The starting design is a 67-residue minibinder that sets a strand, the loop after it and a helix against a pyridoxamine 5'-phosphate oxidase family protein from Croceitalea. Nothing here was measured experimentally; the structures and the effects on binding are all computational predictions.

Target sequence: MKQIIFQQLKNELITAGNKKGHPFRFFSLASMDNHNNLQQRTVVLRKVSDELELYFYTDKRSNKVAQLTANQKTSTLFYHPEKLLQLQIQGISSLLRDEKQVQQLWSEIPLNSRKDYATKRSPGSTIANHEEIDYLIEENNFCVIKIVPKVIEYLRLGNPNHVRIKYTKDNNKWKGQFLVP

Starting design: MRRADVRLVEELSLGRRTFRFRFRVGDREYTFTFPVEGADDPEEVEAFRRYSRRRARHLALRLEAAR

Folding the sequences together gives this model.
Amino acid sequence: MKQIIFQQLKNELITAGNKKGHPFRFFSLASMDNHNNLQQRTVVLRKVSDELELYFYTDKRSNKVAQLTANQKTSTLFYHPEKLLQLQIQGISSLLRDEKQVQQLWSEIPLNSRKDYATKRSPGSTIANHEEIDYLIEENNFCVIKIVPKVIEYLRLGNPNHVRIKYTKDNNKWKGQFLVP
Amino acid sequence: MRRADVRLVEELSLGRRTFRFRFRVGDREYTFTFPVEGADDPEEVEAFRRYSRRRARHLALRLEAAR
């Protein structure tokens, strides 16, 4: 039972990484700021490895990148409204630093989508000197963040029974424990 | 649990990647705003809009049930 459910949640996550319409494609990401306050936003799941490493793309200048660089601990929340299924995944984040791998992922982004990561001068900074003129140099601010899961909490509301399972990774193997829902 | 009548009253785009939904459940209204970061193209933004609408509906029902 727990192993079957684990394979199902794994398939859901991997599918979401490949299918734009899947509800798990949009997940909440929590990070710690430099005042010890928790910050949270919704981001887009781009890839899930067979080891359940979660990948998302972002702008390297963003607050979330600064926060995750300072504190790698993160919590994520995935919700499927039709299945009434929630996954909470606690993990350790890192910036993908392999330039070849980052460039490969960048090359797979459709051309019209790449502008979301190109540098456009902020309005304030560009006005400072009109003679230096806006030779707007598009700098690639594309940043890939990988999250290695440590704890996965599965909750599925059902009739007649709800199911809640905590999975922890021990010695590179996932072990599940039923919880009171 | 009673079956609540739930109705979308208003849906607004507050930017390319931010949507607001107001739902009526019984005699109350619930408003939720959903931003996303990193949605890259119009198809993905539309998928997020639909996901957010479903999420808002379920949140409204949960909040009403908790009263």
């Amino acid at each position: 039972m727990k192993q079957i459910i684990f394979q199902q949640l794994k398939n859901e996550l991997i599918t979401a990484g490949n299918k734009k319409g899947h509800p798990f494609r949009f997940f909440s990401l929590a990070s710690m700021d430099n005042h010890n306050n928790l910050q949270q936003r919704t981001v887009v799941l781009r890839k899930v490895s067979d080891e359940l490493e979660l990948y998302f793309y972002t702008d390297k200048r963003s607050n979330k990148v600064a926060q995750l660089t300072a504190n790698q601990k993160t919590s994520t929340l995935f919700y499927h409204p039709e299945k009434l299924l929630q996954l909470q995944i606690q993990g350790i984040s890192s910036l993908l630093r392999d330039e070849k791998q980052v460039q490969q992922l960048w090359s797979e982004i459709p051309l019209n989508s790449r502008k979301d990561y190109a540098t456009k001068r902020s309005p304030g900074s560009t006005i400072a000197n009109h003679e230096e003129i806006d030779y707007l140099i598009e700098e690639n601010n594309f940043c890939v963040i990988k999250i290695v899961p440590k704890v996965i909490e599965y909750l599925r509301l059902g009739n007649p029974n709800h199911v809640r399972i905590k999975y922890t990774k021990d010695n590179n193997k996932w072990k599940g424990q039923f919880l009171v829902p | 649990m009673r079956r609540a009548d739930v109705r979308l009253v208003e849906e607004l785009s507050l930017g390319r990647r931010t949507f607001r939904f107001r739902f009526r459940v019984g005699d109350r209204e619930y408003t939720f705003t959903f931003p996303v970061e990193g949605a890259d193209d119009p198809e993905e933004v539309e998928a997020f809009r639909r996901y957010s609408r479903r999420r808002a509906r379920h949140l409204a029902l949960r909040l009403e049930a908790a009263r």

On the binder's third strand, V36 rests against target T42. In the following loop, binder E37 pairs its backbone with that of target T42, lies along target R41 and forms a salt bridge with target K64. Target R46 hydrogen-bonds to the backbone of binder G38 and pairs with binder D40, which also hydrogen-bonds to target Y117. Binder D41 and E43 meet target K20, binder E44 bridges to target R25 and R46, and binder R17 reaches target D116 from another loop.

Along the binder's helix, A47, F48 and Y51 gather around target F26. Binder Y51 also touches target P23 and P81, while binder R54, R55 and H58 meet target E82, Y79 and P81, respectively.

The first variant, P35S, is predicted to improve binding. This position on the binder's third strand only grazes target T42 with either side chain, so the contacts do not explain the gain. Serine may suit the strand better, since proline restricts the backbone and lacks an amide hydrogen. P35S enters the working design.

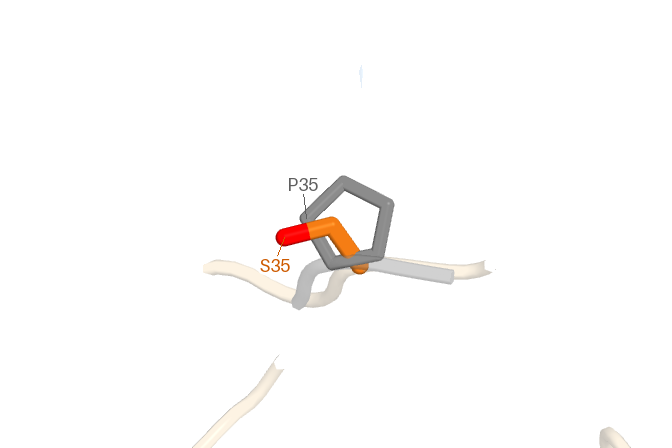
Binder change P35S, with the old side chain gray and the new one orange; target residues are blue in close-ups, but none is near enough to appear here. Dashes in these pictures mark polar contacts in a single prediction; the text follows the consensus of the predictions, so the two can differ.

R16Y is predicted to impair binding. The arginine, in a binder loop, brushes target D116, whereas tyrosine finds no lasting partner. Neighboring binder R17 also loses its salt bridge to that aspartate, suggesting that the change unsettles a useful charge pairing. R16 stays.

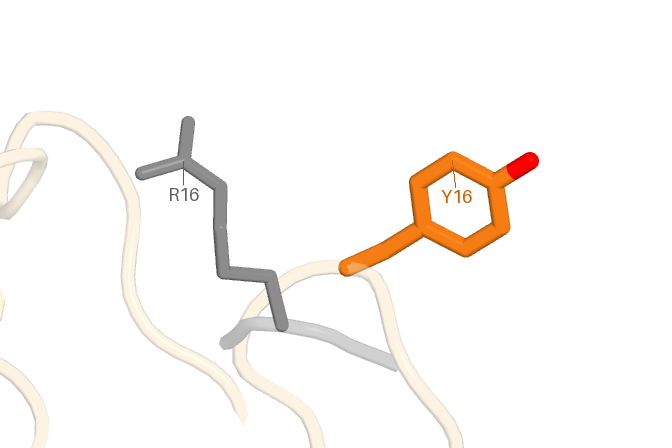
R16Y, with the old binder laid onto the new pose and no target residue near enough to draw.

The double change E37S/F48Y is strongly disfavored by the calculation. No reliable placement of the binder emerges, so new contacts cannot be read. Serine would give up the salt bridge from the binder's loop to target K64, and tyrosine would add a hydroxyl where the helix meets target F26. Either or both could be responsible, and neither is kept.

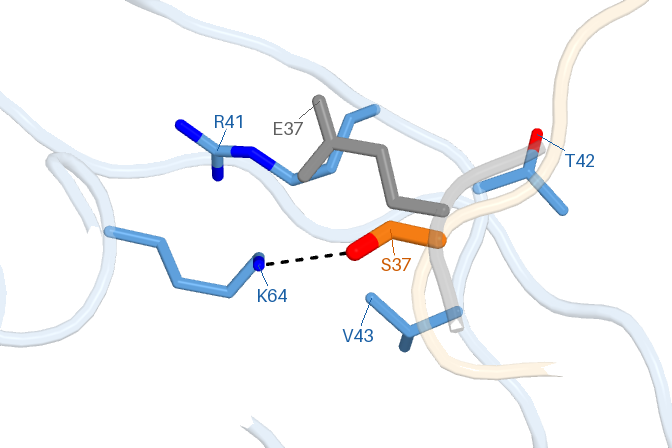
The E37S change, with target R41, T42, V43 and K64.

With R54V/R55K, predicted binding is improved. On the binder's helix, valine keeps the contact that R54 has with target P81 but gives up the salt bridge to target E82. Lysine lies against target Y79, as R55 does, and binder Y51 gains a hydrogen bond to the backbone of target Y79. Smaller side chains may let the helix settle better, though the two changes cannot be credited separately. Both join P35S in the working design.

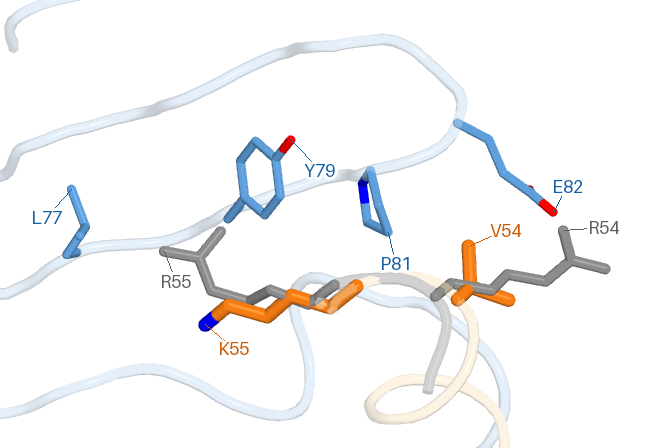
R54V/R55K, with target L77, Y79, P81 and E82.

The G38I variant is predicted to bind more weakly. The binder's loop keeps its backbone hydrogen bond to target R46, and isoleucine adds contact with target T58 and Y117. Elsewhere, binder D40 no longer sits close to the like charge of target D116, but binder H58 loses a hydrogen bond to the backbone of target P81. Fitting a branched side chain here may strain the loop or shift the binder. Glycine is retained.

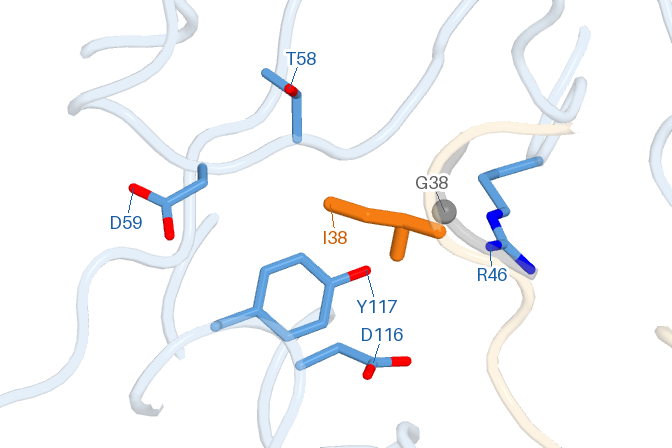
G38I, with target R46, T58, D59, D116 and Y117.

A47G/F48I is predicted to impair binding severely. Both original helix residues lie against target F26, and the variant has no dependable pose to inspect. Glycine tends to destabilize helices and isoleucine cannot reproduce an aromatic face, so either could disrupt this hydrophobic patch. The pair is dropped.

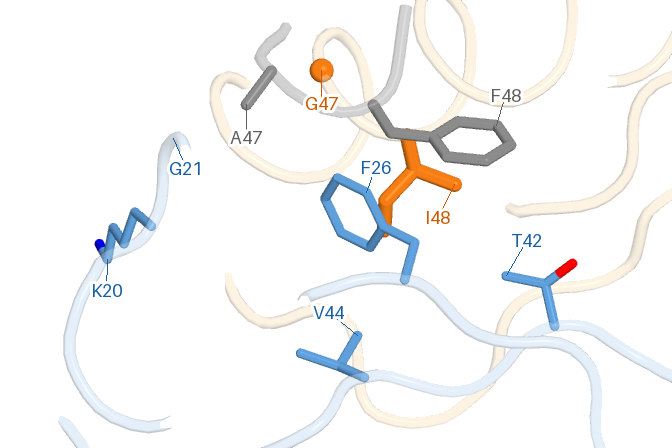
A47G/F48I, with target K20, G21, F26, T42 and V44.

Predicted binding is reduced by Y51D. From the binder's helix, tyrosine spans target P23, F26 and P81 and hydrogen-bonds to the backbone of target Y79; aspartate keeps only the F26 contact. Binder K55 finds hydrogen bonds to the backbone of target P23 and F26, while binder D41 loses its salt bridge to target K20. The new bonds apparently cannot make up for replacing a broad ring with a small charge on a largely nonpolar surface. Y51 stays.

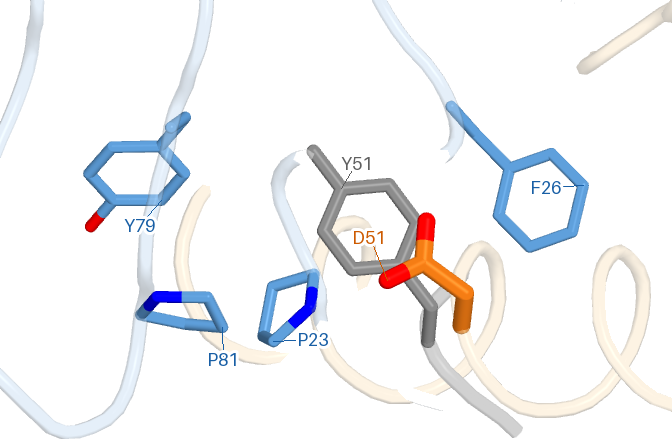
Y51D, with target P23, F26, Y79 and P81.

V36L is disfavored by the calculation. Valine on the binder's third strand touches target T42 and V43, and leucine extends that reach to target F26 and V44. Binder D40 and E44 gain contacts too. The added contacts do not account for the poorer result, and the working design keeps valine.

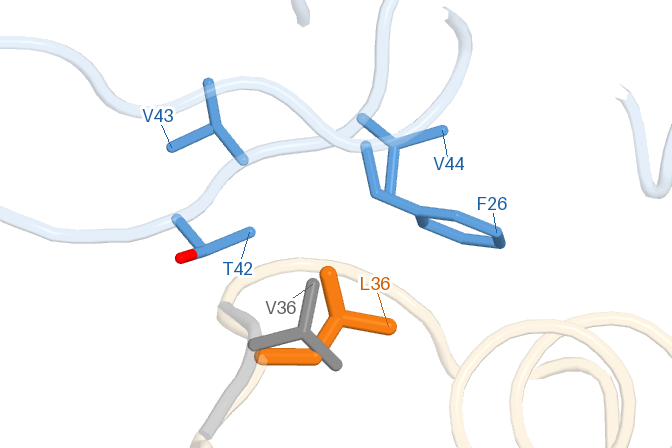
V36L, with target F26, T42, V43 and V44.

V54I leaves predicted binding essentially unchanged. Both branched side chains lean from the binder's helix onto target P81, and the extra carbon appears to add nothing useful. V54 is retained.

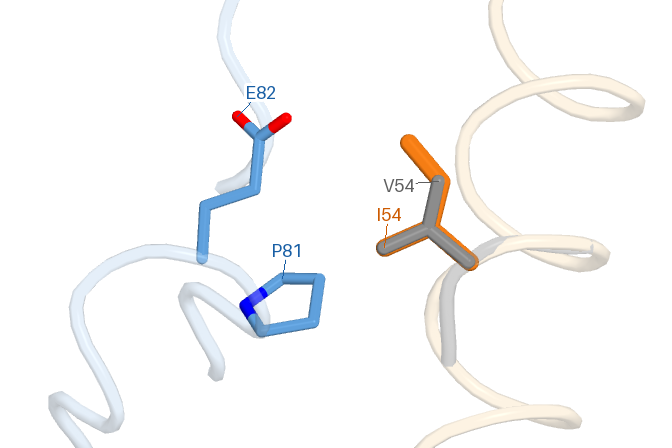
V54I, with target P81 and E82.

The V36Y variant is predicted to bind about as tightly as the working design. On the binder's strand, tyrosine keeps target T42 and exchanges target V43 for F26 and V44. The backbone of binder D40 gains a hydrogen bond to target D116, but binder R17 loses its salt bridge there, and the hydrogen bonds from binder G38 and H58 to target R46 and P81 disappear. Gains and losses may cancel, and the change is not adopted.

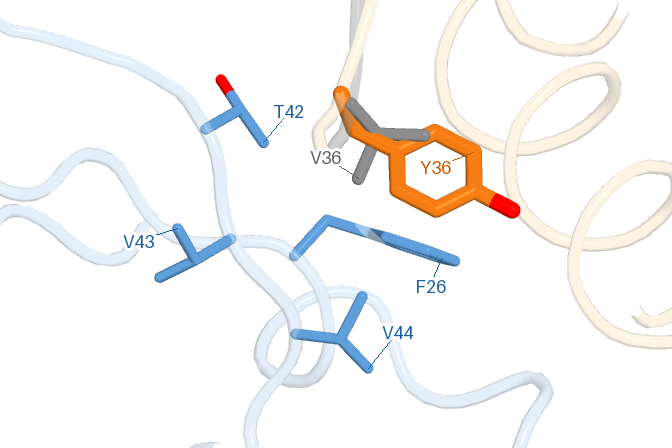
V36Y, with target F26, T42, V43 and V44.

V36A/E44I is predicted to impair binding. Alanine on the binder's strand still touches target T42 but no longer V43. On the helix, isoleucine gives up the glutamate's salt bridges to target R25 and R46, keeps contact with target F26 and adds K20 and V44. The cost could come from thinner strand packing, from the fit of a beta-branched residue in the helix, or from both. Neither change is carried forward.

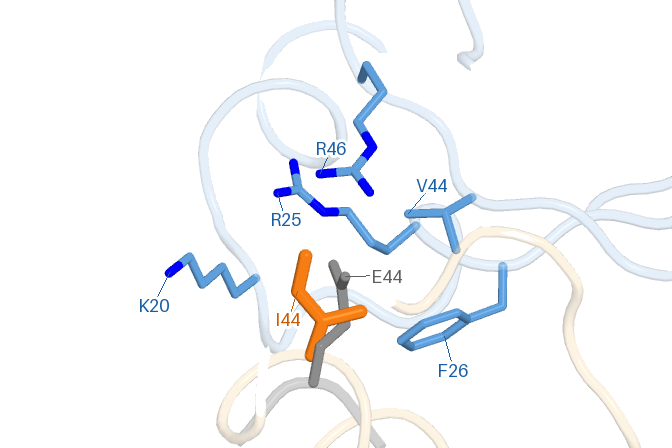
The E44I change, with target K20, R25, F26, V44 and R46.

With E43S, predicted binding is about the same. The salt bridge from this binder helix position to target K20 becomes a hydrogen bond. A neutral polar partner seems sufficient, perhaps because binder D41 still offers that lysine a negative charge. E43 remains in the working design.

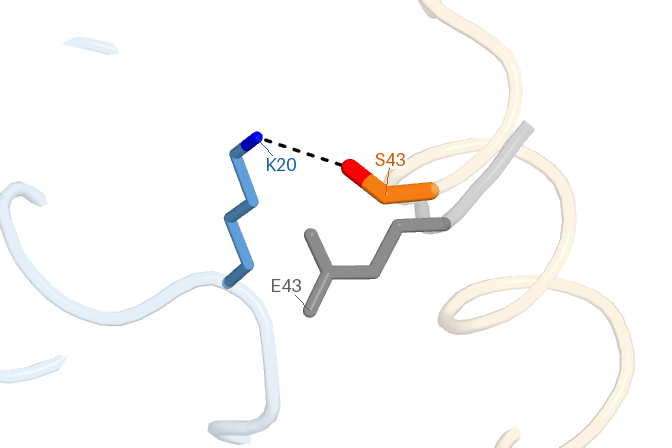
E43S, with target K20.

The calculation neither favors nor disfavors R17K. Lysine preserves the salt bridge from the binder's loop to target D116, suggesting that the positive charge matters more than the group carrying it. Arginine stays.

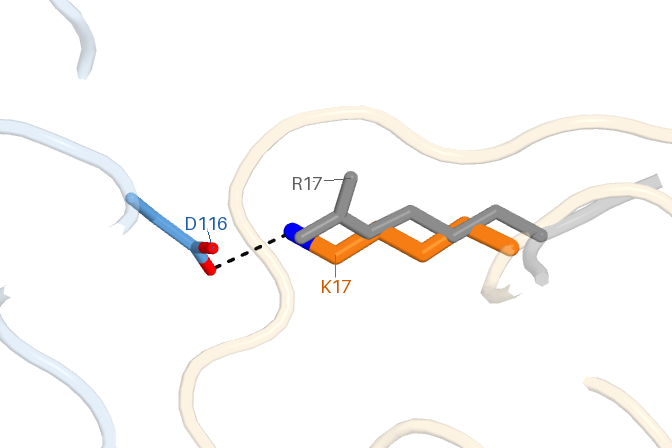
R17K, with target D116.

The E37Y variant is predicted to bind far more weakly. Tyrosine in the binder's loop preserves both the contact with target R41 and the backbone pairing with target T42, but the salt bridge to target K64 is gone. That points to the negative charge as the important feature beside these basic residues. Glutamate is retained.

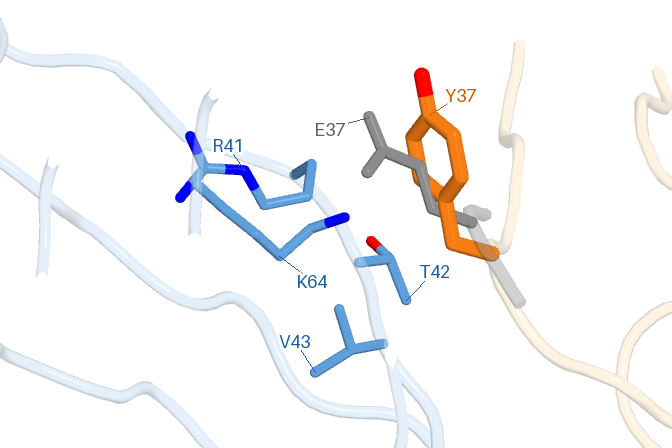
E37Y, with target R41, T42, V43 and K64.

V54L makes no clear difference to predicted binding. Leucine meets target P81 as valine and isoleucine do, so this binder helix position appears to accept aliphatic side chains of several shapes. The working design keeps V54.

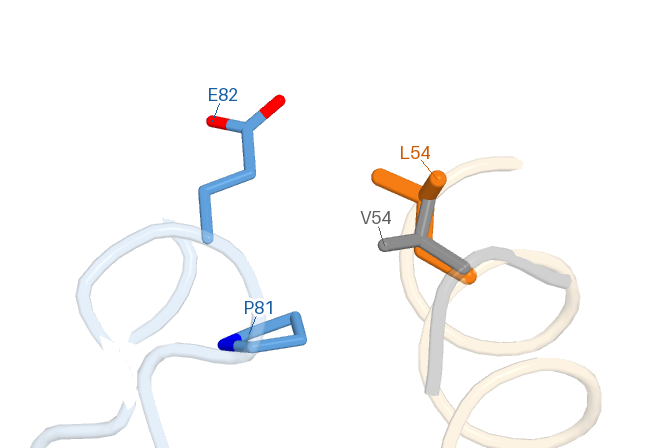
V54L, with target P81 and E82.

Predicted binding is greatly reduced by E37L. The binder's loop still lies along target R41 and pairs with the backbone of target T42, but leucine offers no charge to target K64. An aromatic and an aliphatic replacement now share this loss and this outcome, strengthening the inference that the carboxylate is needed. E37 stays.

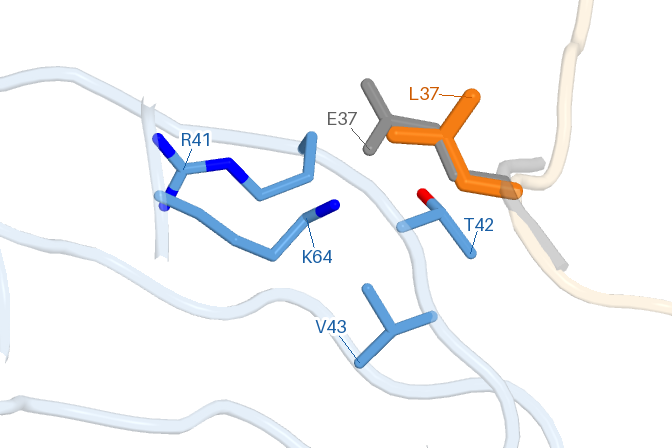
E37L, with target R41, T42, V43 and K64.

The E44L variant is predicted to bind more tightly. This binder helix position gives up its salt bridges to target R25 and R46 and its contact with F26, and leucine nestles against target K20, R25 and V44. Lysine and arginine have long hydrocarbon stems, which together with valine may make the site better suited to a nonpolar group than its charges suggest. Binder D40 also gains a backbone hydrogen bond to target S113 and sheds its like-charge proximity to target D116. Both shifts occur in the disfavored V36A/E44I as well, so they do not guarantee a gain; that variant may have suffered from its alanine or from the shape of isoleucine. E44L is carried forward.

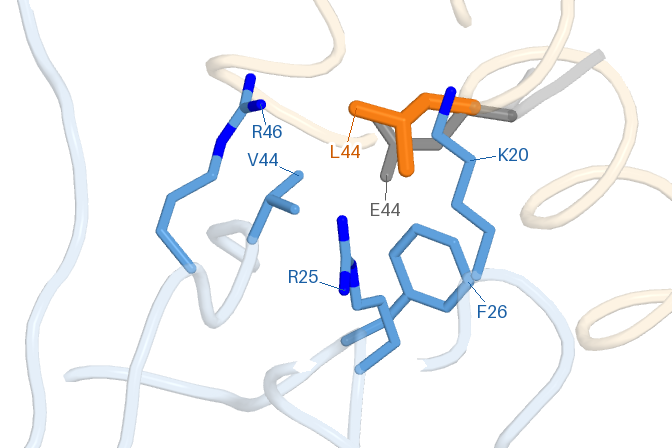
E44L, with target K20, R25, F26, V44 and R46.

The best design overall is P35S/E44L/R54V/R55K. It is predicted to bind far more tightly than the starting design, and its interface is modelled with confidence.

Final design: MRRADVRLVEELSLGRRTFRFRFRVGDREYTFTFSVEGADDPELVEAFRRYSRVKARHLALRLEAAR

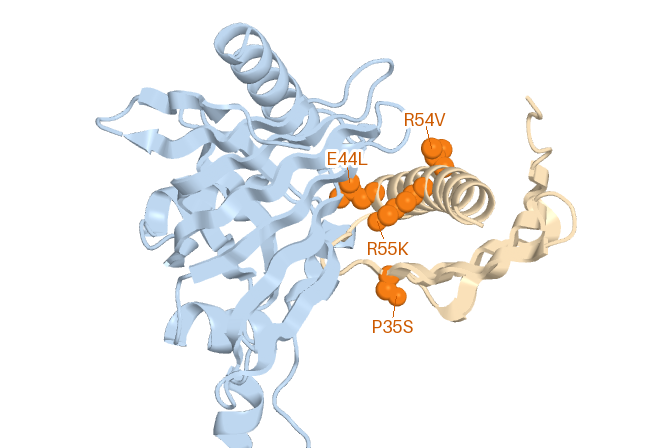
The whole final complex, with the target pale blue, the binder pale orange and the side chains that differ from the start as orange spheres.

Against this target, the predictions favor an acidic loop followed by a helix with a hydrophobic face. The clearest preference is for glutamate at binder position 37, reaching target K64 while its backbone pairs with target T42. Glycine is preferred to isoleucine at binder position 38. Binder D40 and D41 pair with target R46 and K20, though neither was varied. Near target D116, the calculation favors keeping binder R16, which forms a salt bridge there in the final model, and accepts arginine or lysine at binder position 17.

On the binder's helix, the predictions favor leucine at 44, against target V44 and the neighboring basic side chains, and tyrosine at 51, across target P23, F26 and P81. Binder A47 and F48 are best kept beside target F26, although that evidence comes only from paired changes. Binder position 54 accepts valine, isoleucine or leucine alongside K55, and position 43 accepts glutamate or serine. On the binder's strand, serine is favored over proline at 35, and nothing tried surpasses valine at 36. The calculation argues against removing the charge at binder position 37, trimming the aromatic cluster around target F26, or adding bulk at binder positions 36 and 38 merely to make more contact.